Designing an Antibody Fv Against a Bacterial Nucleotidyltransferase Domain Protein

The antibody covers a mostly helical surface of a bacterial nucleotidyltransferase domain-containing protein, where charged side chains surround small hydrophobic patches. Every structure and binding outcome here comes from prediction rather than measurement.

Target: MIFGLSPEQQRYIFTKVVRPLRGLGLKVFCYGSRARGTQKPFSDLDLMIEGSPSLENRRTAASIQEELTEGNFPLKVDLVFLDDFAVSYRPGYEKDKREWPEL

Starting Fv: VH: EVQLEQSGAELMKPGASVKISCKATGYTSTDNETEWIKQRPGHSLEWIGEIYSGVGYIYYNEKVKGKVTFTADASSNTAYMQLSSLTSEDSAVYYCARDYEDNEYWGQGTTLTVSS VL: DIELTQSPATLSVTPGDSVSLSCRASQSIGNMLHWYQQKSHESPRLLIKYTNELMSGIPSRFSGSGSGTDFTLSINSVETEDFGVYFCQQRLLYPYTFGGGTKLDIK

Structure prediction before any mutation:
Amino acid sequence: MIFGLSPEQQRYIFTKVVRPLRGLGLKVFCYGSRARGTQKPFSDLDLMIEGSPSLENRRTAASIQEELTEGNFPLKVDLVFLDDFAVSYRPGYEKDKREWPEL
Amino acid sequence: EVQLEQSGAELMKPGASVKISCKATGYTSTDNETEWIKQRPGHSLEWIGEIYSGVGYIYYNEKVKGKVTFTADASSNTAYMQLSSLTSEDSAVYYCARDYEDNEYWGQGTTLTVSS
Amino acid sequence: DIELTQSPATLSVTPGDSVSLSCRASQSIGNMLHWYQQKSHESPRLLIKYTNELMSGIPSRFSGSGSGTDFTLSINSVETEDFGVYFCQQRLLYPYTFGGGTKLDIK
């Protein structure tokens, strides 16, 4: 179990979210309870995007998040760009973050 | 040896429904994504949508919403696509495709002819 | 929808020639582009995934390049078995659209 996800959920998130974002030259990290291993079964999947936050990349990330919702993926997946994250919270994020593994 | 076997050619009347099957053999995983693709004669490939049966996720191309329904049967390792309210625009070859171990496998295609 | 424009529509070559096939996306898709080959009366076959990752069993004379909006499939020293139609597909956003195809004919 990676980030408390089933193998099928891991494959889906990698294919639908991580691979496309990496294809744009961005990096994807898990943070929050699932990165710390303190998640509950229905805890949100919190993902941070590191890299250029161009308008086009922000629109693509928003579209991916909307497609997950429209397809009834069973967990809420939050995509946040690091540049939008408050500077005061970044040390905690850097301590807890975990890179999404290759499948 | 991994293979996707699709159901045979169909000749249908307008307004009918048809169900095309795609059975995977040569591996035992039941939690794979299945994609469906349409190709009319002399036309490019059209992506219809996909089903991730292991997570309960389905996406349909907006162009086919209301016409197409995907289902899957894990026990037989078979995916299905049903087309309803058939018109001549539905006449095409339909393919299924799946990923397995870093490879992509395609069925042989199912020819659907809708004629009055 | 993300549109993919392939050019040329048809390309006639002599065996042994080297060729390049173009695919242009209507918006940046990063490296999220696949290339397929479809021979007459056959299902499509994935040649290259993610711009430049050659699939197992595909001859090394095939290669892919590009990023963003402009992509190229290259075939070094075309062989007679390479006849067919070549399609690009983007996999960034739903629907995963295909290009219109380039037909490769051997003179």

Numbering is sequential along each chain. Binder residues are labelled heavy or light, and all others belong to the target. The heavy chain meets E8 through Y12 and reaches G71, while the light chain covers K16 through L24 and E56 through E67. Each variant is made from, and compared with, the best design so far, called the incumbent.

1. Heavy Y57->N is paired with light Y94->D. Heavy Y57 packs against Y12 and G71 and hydrogen-bonds to Y12 and the E67 backbone; light Y94 lies against K16 and E67, also bonding to E67 through a backbone group. The variant is predicted to perform far worse than the starting design. No reliable pose emerges, perhaps because two packing surfaces are lost and an acid arrives beside E67.

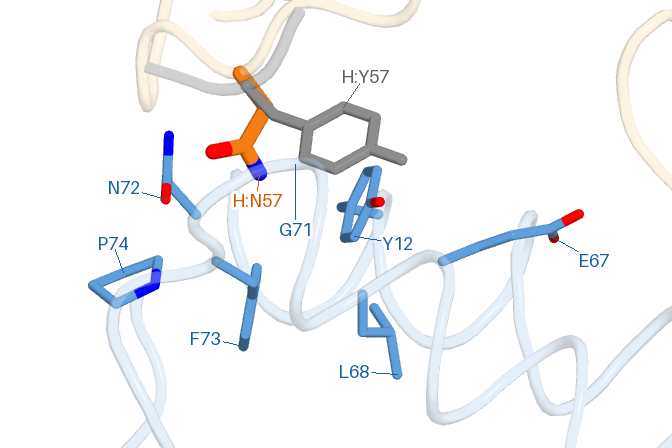
Heavy Y57->N on the earlier pose near Y12, E67 and G71, with the old side chain gray, the new one orange and target residues blue. These views use one predicted model apiece and draw its polar contacts as dashes; only those that persist from model to model count as bonds in the text.

2. Heavy V55->T alters a CDR-H2 residue resting on E8 and Q9. Predicted binding falls sharply, and the model cannot place the antibody with confidence. Threonine nearly matches valine in shape, so exchanging a methyl for a hydroxyl probably spoils a nonpolar contact.

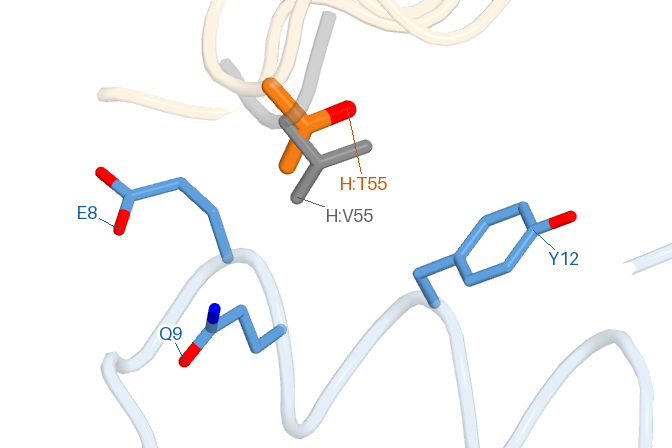
Heavy V55->T on the earlier pose, beside E8, Q9 and Y12.

3. Heavy D31->H changes a CDR-H1 residue that makes a backbone hydrogen bond with R11. In silico, this looks like a large downgrade, with no dependable pose. A backbone bond could survive replacement, so the side chain's size or charge may also matter.

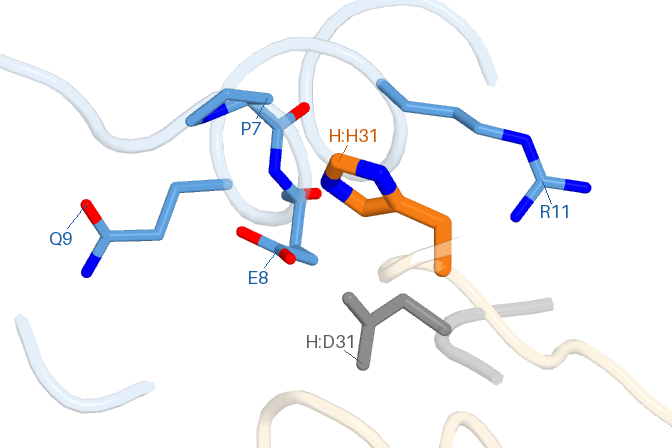
Heavy D31->H on the earlier pose, near E8 and R11.

4. Heavy G54->E and heavy I58->R replace residues that only graze E8 and G71, respectively. The binder ends up with much poorer predicted binding and an uncertain pose. Glutamate could repel E8 or strain a turn that needs glycine, but the arginine may equally be responsible.

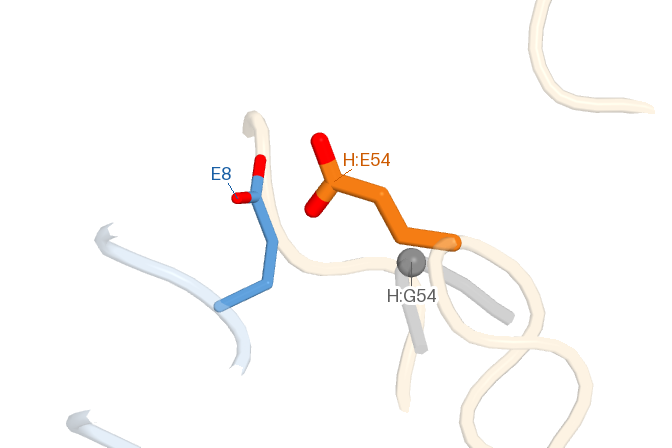
Heavy G54->E on the earlier pose, beside E8.

5. Heavy E33->Y accompanies light I29->E; the original residues brush R11 and L24, respectively. The variant is expected to perform far worse than the incumbent. The antibody docks differently, with heavy Y33 against R11 and light E29 making no lasting contact. Removing an acid near R11 could be costly, as could charging a residue that usually anchors CDR-L1.

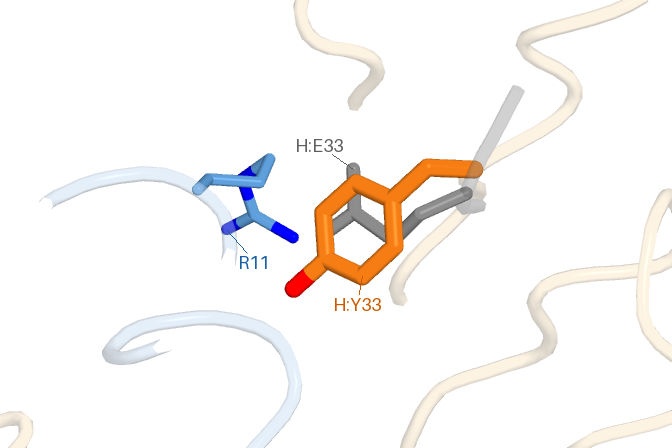
Heavy E33->Y near R11, with the old binder laid onto the new pose.

6. Heavy D31->Y puts an aromatic ring at the position with the backbone bond to R11. Computed binding drops steeply, and no trustworthy pose is found. Like histidine, tyrosine adds bulk and removes a negative charge near the arginine, either of which might explain the loss.

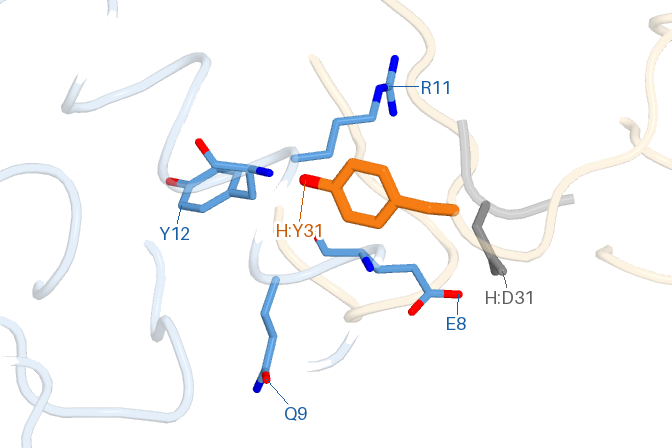
Heavy D31->Y on the earlier pose, near E8, R11 and Y12.

7. Heavy Y57->I replaces the tyrosine that packs against Y12 and G71 and hydrogen-bonds to Y12 and E67. The prediction shows an upgrade, and this variant becomes the incumbent. Isoleucine gives up the hydrogen bonds but keeps the packing and extends it to N72 and F73. A branched hydrophobe apparently fits this junction of helix and loop better than the ring does.

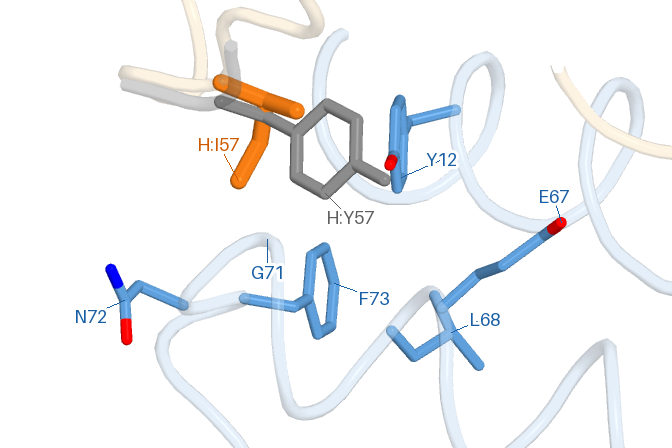
Heavy Y57->I among Y12, G71, N72 and F73.

8. Heavy I57->E alters that new contact with Y12 and G71 through F73, while light Y94->F removes the hydroxyl from the ring against K16 and E67. The binder is predicted to bind much less well. In a different pose, heavy E57 just reaches M1 and light F94 sits against M1 and P7. Charge in a hydrophobic site is the likelier cause, although the replacements are not tested separately.

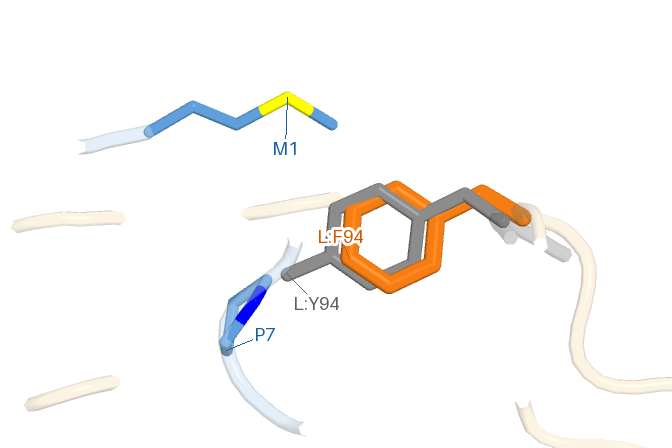
Light Y94->F near M1 and P7, with the old binder laid onto the new pose.

9. Heavy D31->E lengthens an aspartate that, in this incumbent, packs against E8 and R11 and forms a salt bridge with R11. The variant's modelled performance is far below the incumbent's. Glutamate holds no stable contact, and heavy T30 loses its hydrogen bond to E8. Since the charge is unchanged, this arrangement of the loop seems to need the shorter side chain.

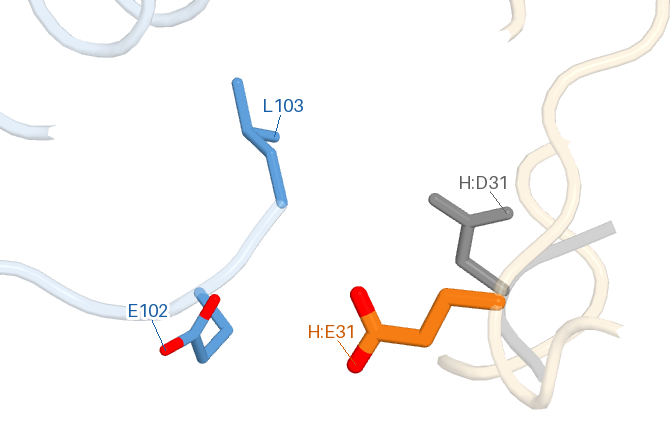
Heavy D31->E near E102 and L103, with the old binder laid onto the new pose.

10. Light E53->Q changes the salt-bridge partner of R19, and light Y96->R changes a residue at the fringe of K16. Predicted binding is sharply down, with no convincing pose. Both replacements make the binder more positive opposite basic residues, which plausibly explains their combined cost.

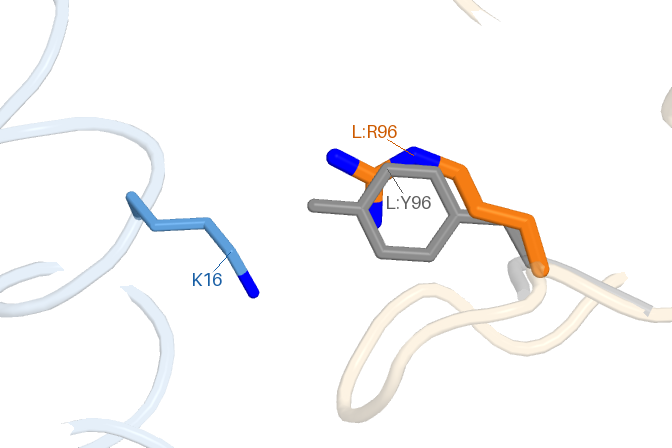
Light Y96->R on the earlier pose, beside K16.

11. Light G30->D and light L92->D replace a glycine skimming G23 and L24 and a leucine seated against P20, L24 and T60. Computationally, the pair is a major downgrade and yields no settled pose. This largely nonpolar patch probably cannot compensate carboxylates for the water they would shed.

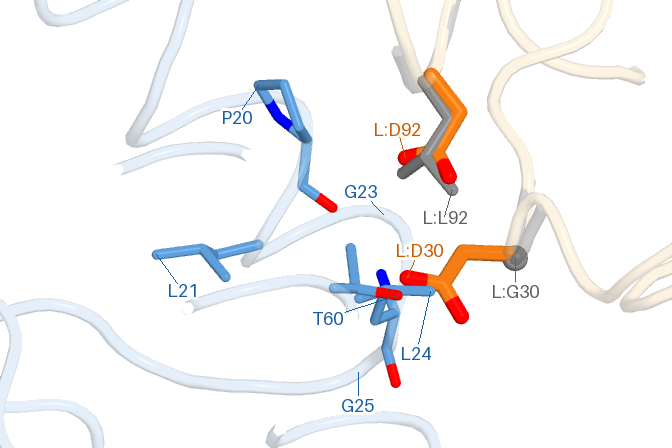
Light L92->D and light G30->D on the earlier pose, near P20, G23, L24 and T60.

12. Heavy G54->A adds a methyl near E8, and light S28->D changes a residue with a backbone hydrogen bond to E56. The binder ends up far weaker in prediction, without a reliable pose. The heavy-chain turn may require glycine, or the aspartate may repel E56.

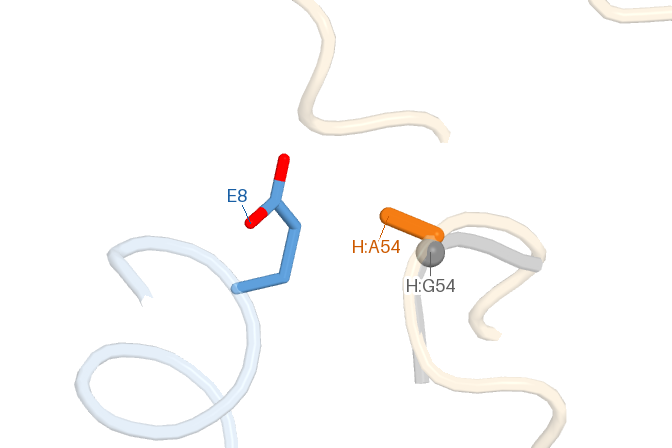
Heavy G54->A on the earlier pose, beside E8.

13. Light L93->S shrinks a CDR-L3 residue lying against S63. The variant is predicted to perform much worse than the incumbent. Serine makes no persistent contact and the pose changes, suggesting that the leucine's modest nonpolar contact helps hold the light chain in place.

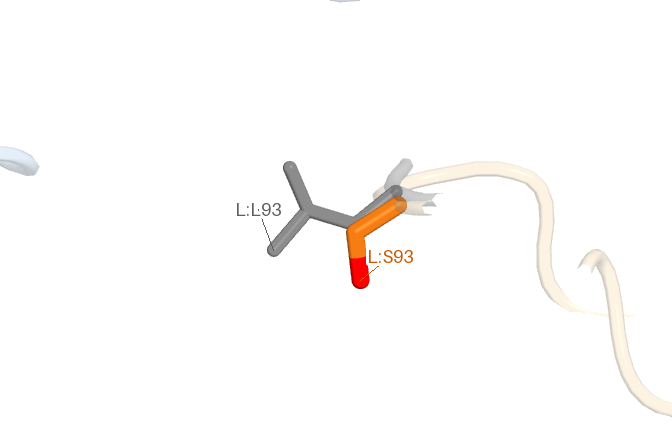
Light L93->S, with the old binder laid onto the new pose and no target residue near enough to draw.

14. Heavy D31->R reverses the charge of the residue that touches E8 and pairs with R11. Expected binding declines steeply, and the pose is unresolved. The likely reason is that a long cation now faces R11 where a salt bridge stood.

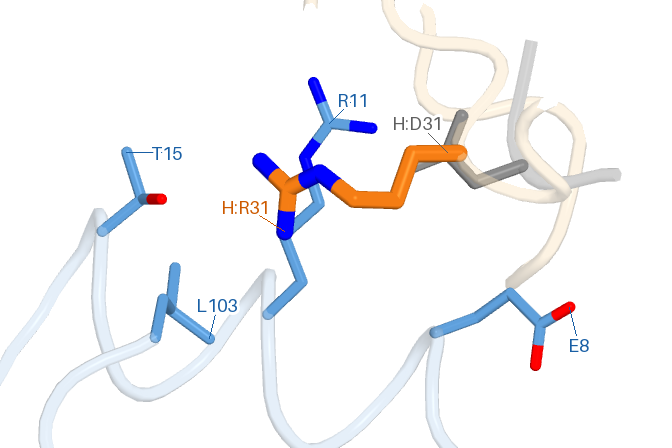
Heavy D31->R on the earlier pose, near E8, R11 and T15.

15. Heavy D31->G removes that same salt-bridging side chain, while heavy D99->W enlarges a CDR-H3 residue in marginal contact with R11. In silico, this is a severe downgrade. The antibody adopts another pose, with tryptophan against R11 and glycine out of regular contact. Losing both acids near R11 may outweigh the added packing.

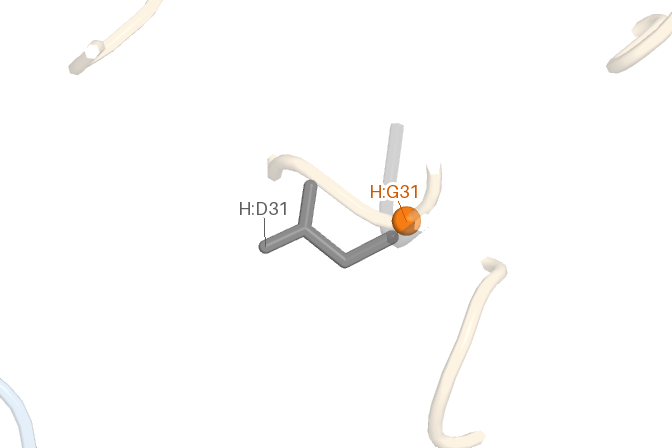
Heavy D31->G, with the old binder laid onto the new pose and no target residue near enough to draw.

16. Light S28->G strips the side chain from the residue bonded to E56. The binder is predicted to bind about as well as before, and the incumbent stays. Glycine keeps the backbone hydrogen bond, and heavy D31 gains one with R11. The serine side chain thus appears dispensable.

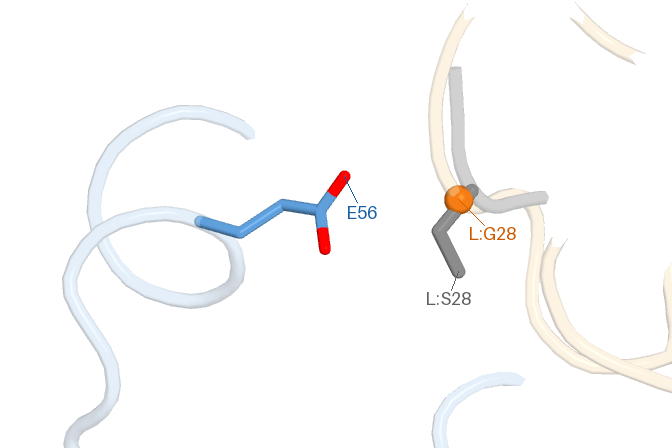
Light S28->G beside E56.

17. Heavy Y52->W enlarges a ring resting on Y12, and heavy S53->P changes its neighbour, which has no consistent target contact. The variant is predicted to outperform the incumbent and succeeds it. Tryptophan spans R11, Y12 and T15, and heavy V55 now reaches F73, although heavy D31 stops packing against R11. The broader ring may supply the gain, or proline, still out of contact, may stiffen the loop favorably.

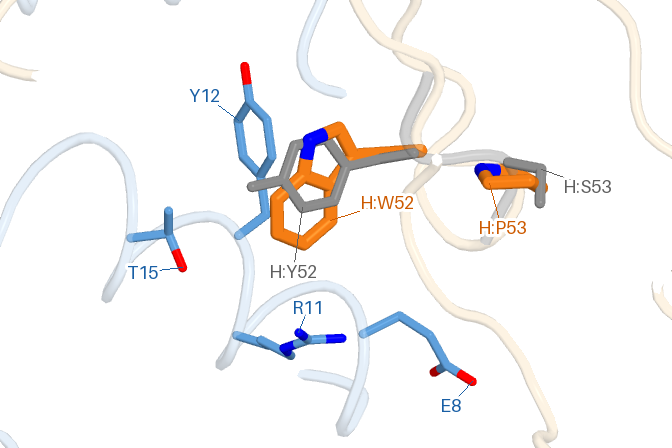
Heavy Y52->W and heavy S53->P near E8, R11, Y12 and T15.

18. Heavy D31->E is applied to the new incumbent, whose aspartate lies against the like-charged E8. Predicted binding is essentially flat, and the incumbent is retained. Glutamate again makes no stable contact, but there is now no salt bridge here to lose, which may explain the contrast with variant 9.

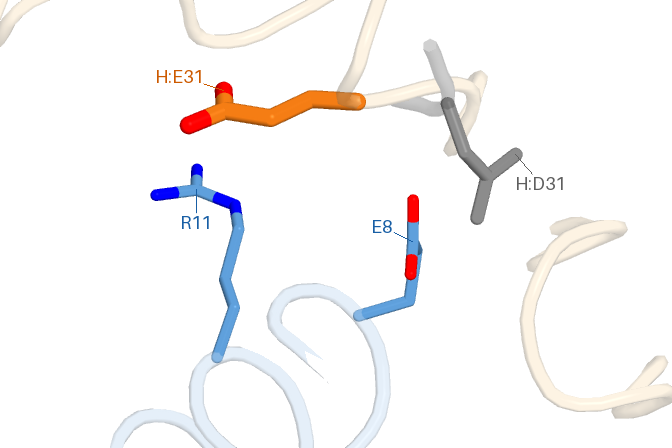
Heavy D31->E near E8 and R11.

The best design is variant 17, which carries heavy Y52->W, heavy S53->P and heavy Y57->I. Its modelled interface is confident, and its predicted binding is far better than that of the starting Fv.

Final Fv: VH: EVQLEQSGAELMKPGASVKISCKATGYTSTDNETEWIKQRPGHSLEWIGEIWPGVGIIYYNEKVKGKVTFTADASSNTAYMQLSSLTSEDSAVYYCARDYEDNEYWGQGTTLTVSS VL: DIELTQSPATLSVTPGDSVSLSCRASQSIGNMLHWYQQKSHESPRLLIKYTNELMSGIPSRFSGSGSGTDFTLSINSVETEDFGVYFCQQRLLYPYTFGGGTKLDIK

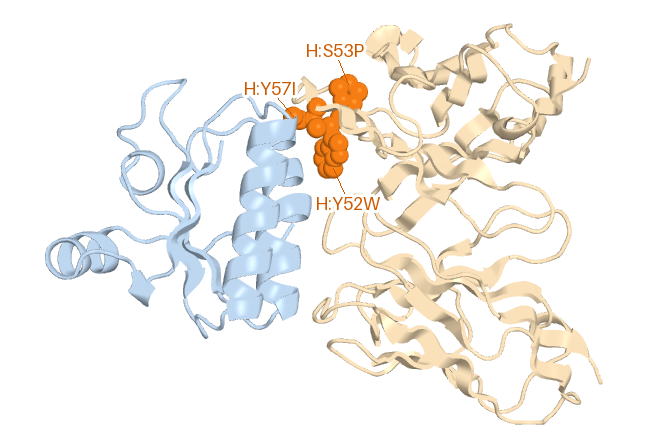
The final complex, with the target pale blue, the binder pale orange and side chains that differ from the start as orange spheres.

The predictions favor a hydrophobic CDR-H2 around Y12: a broad aromatic at heavy 52, so far tested only alongside heavy P53, and branched nonpolar side chains at heavy 55 and 57 reaching F73. On the light chain, they favor keeping L92 against the P20 and L24 patch, L93 against S63, and Y94 across K16 and E67. Light M32 and Y50 pack against R19, and light N31 bonds to the G23 backbone, though these go untested. Light 28 can be serine or glycine.

The target's arginines appear to want acidic partners: light E53 for R19, and heavy E33, supported by a hydrogen bond from heavy N32, for R11. Heavy 31 is safest as aspartate, with glutamate tolerated only in the final background. The predictions argue against polar or charged groups at the hydrophobic contacts, against removing acids near the arginines and, less certainly, against replacing heavy G54.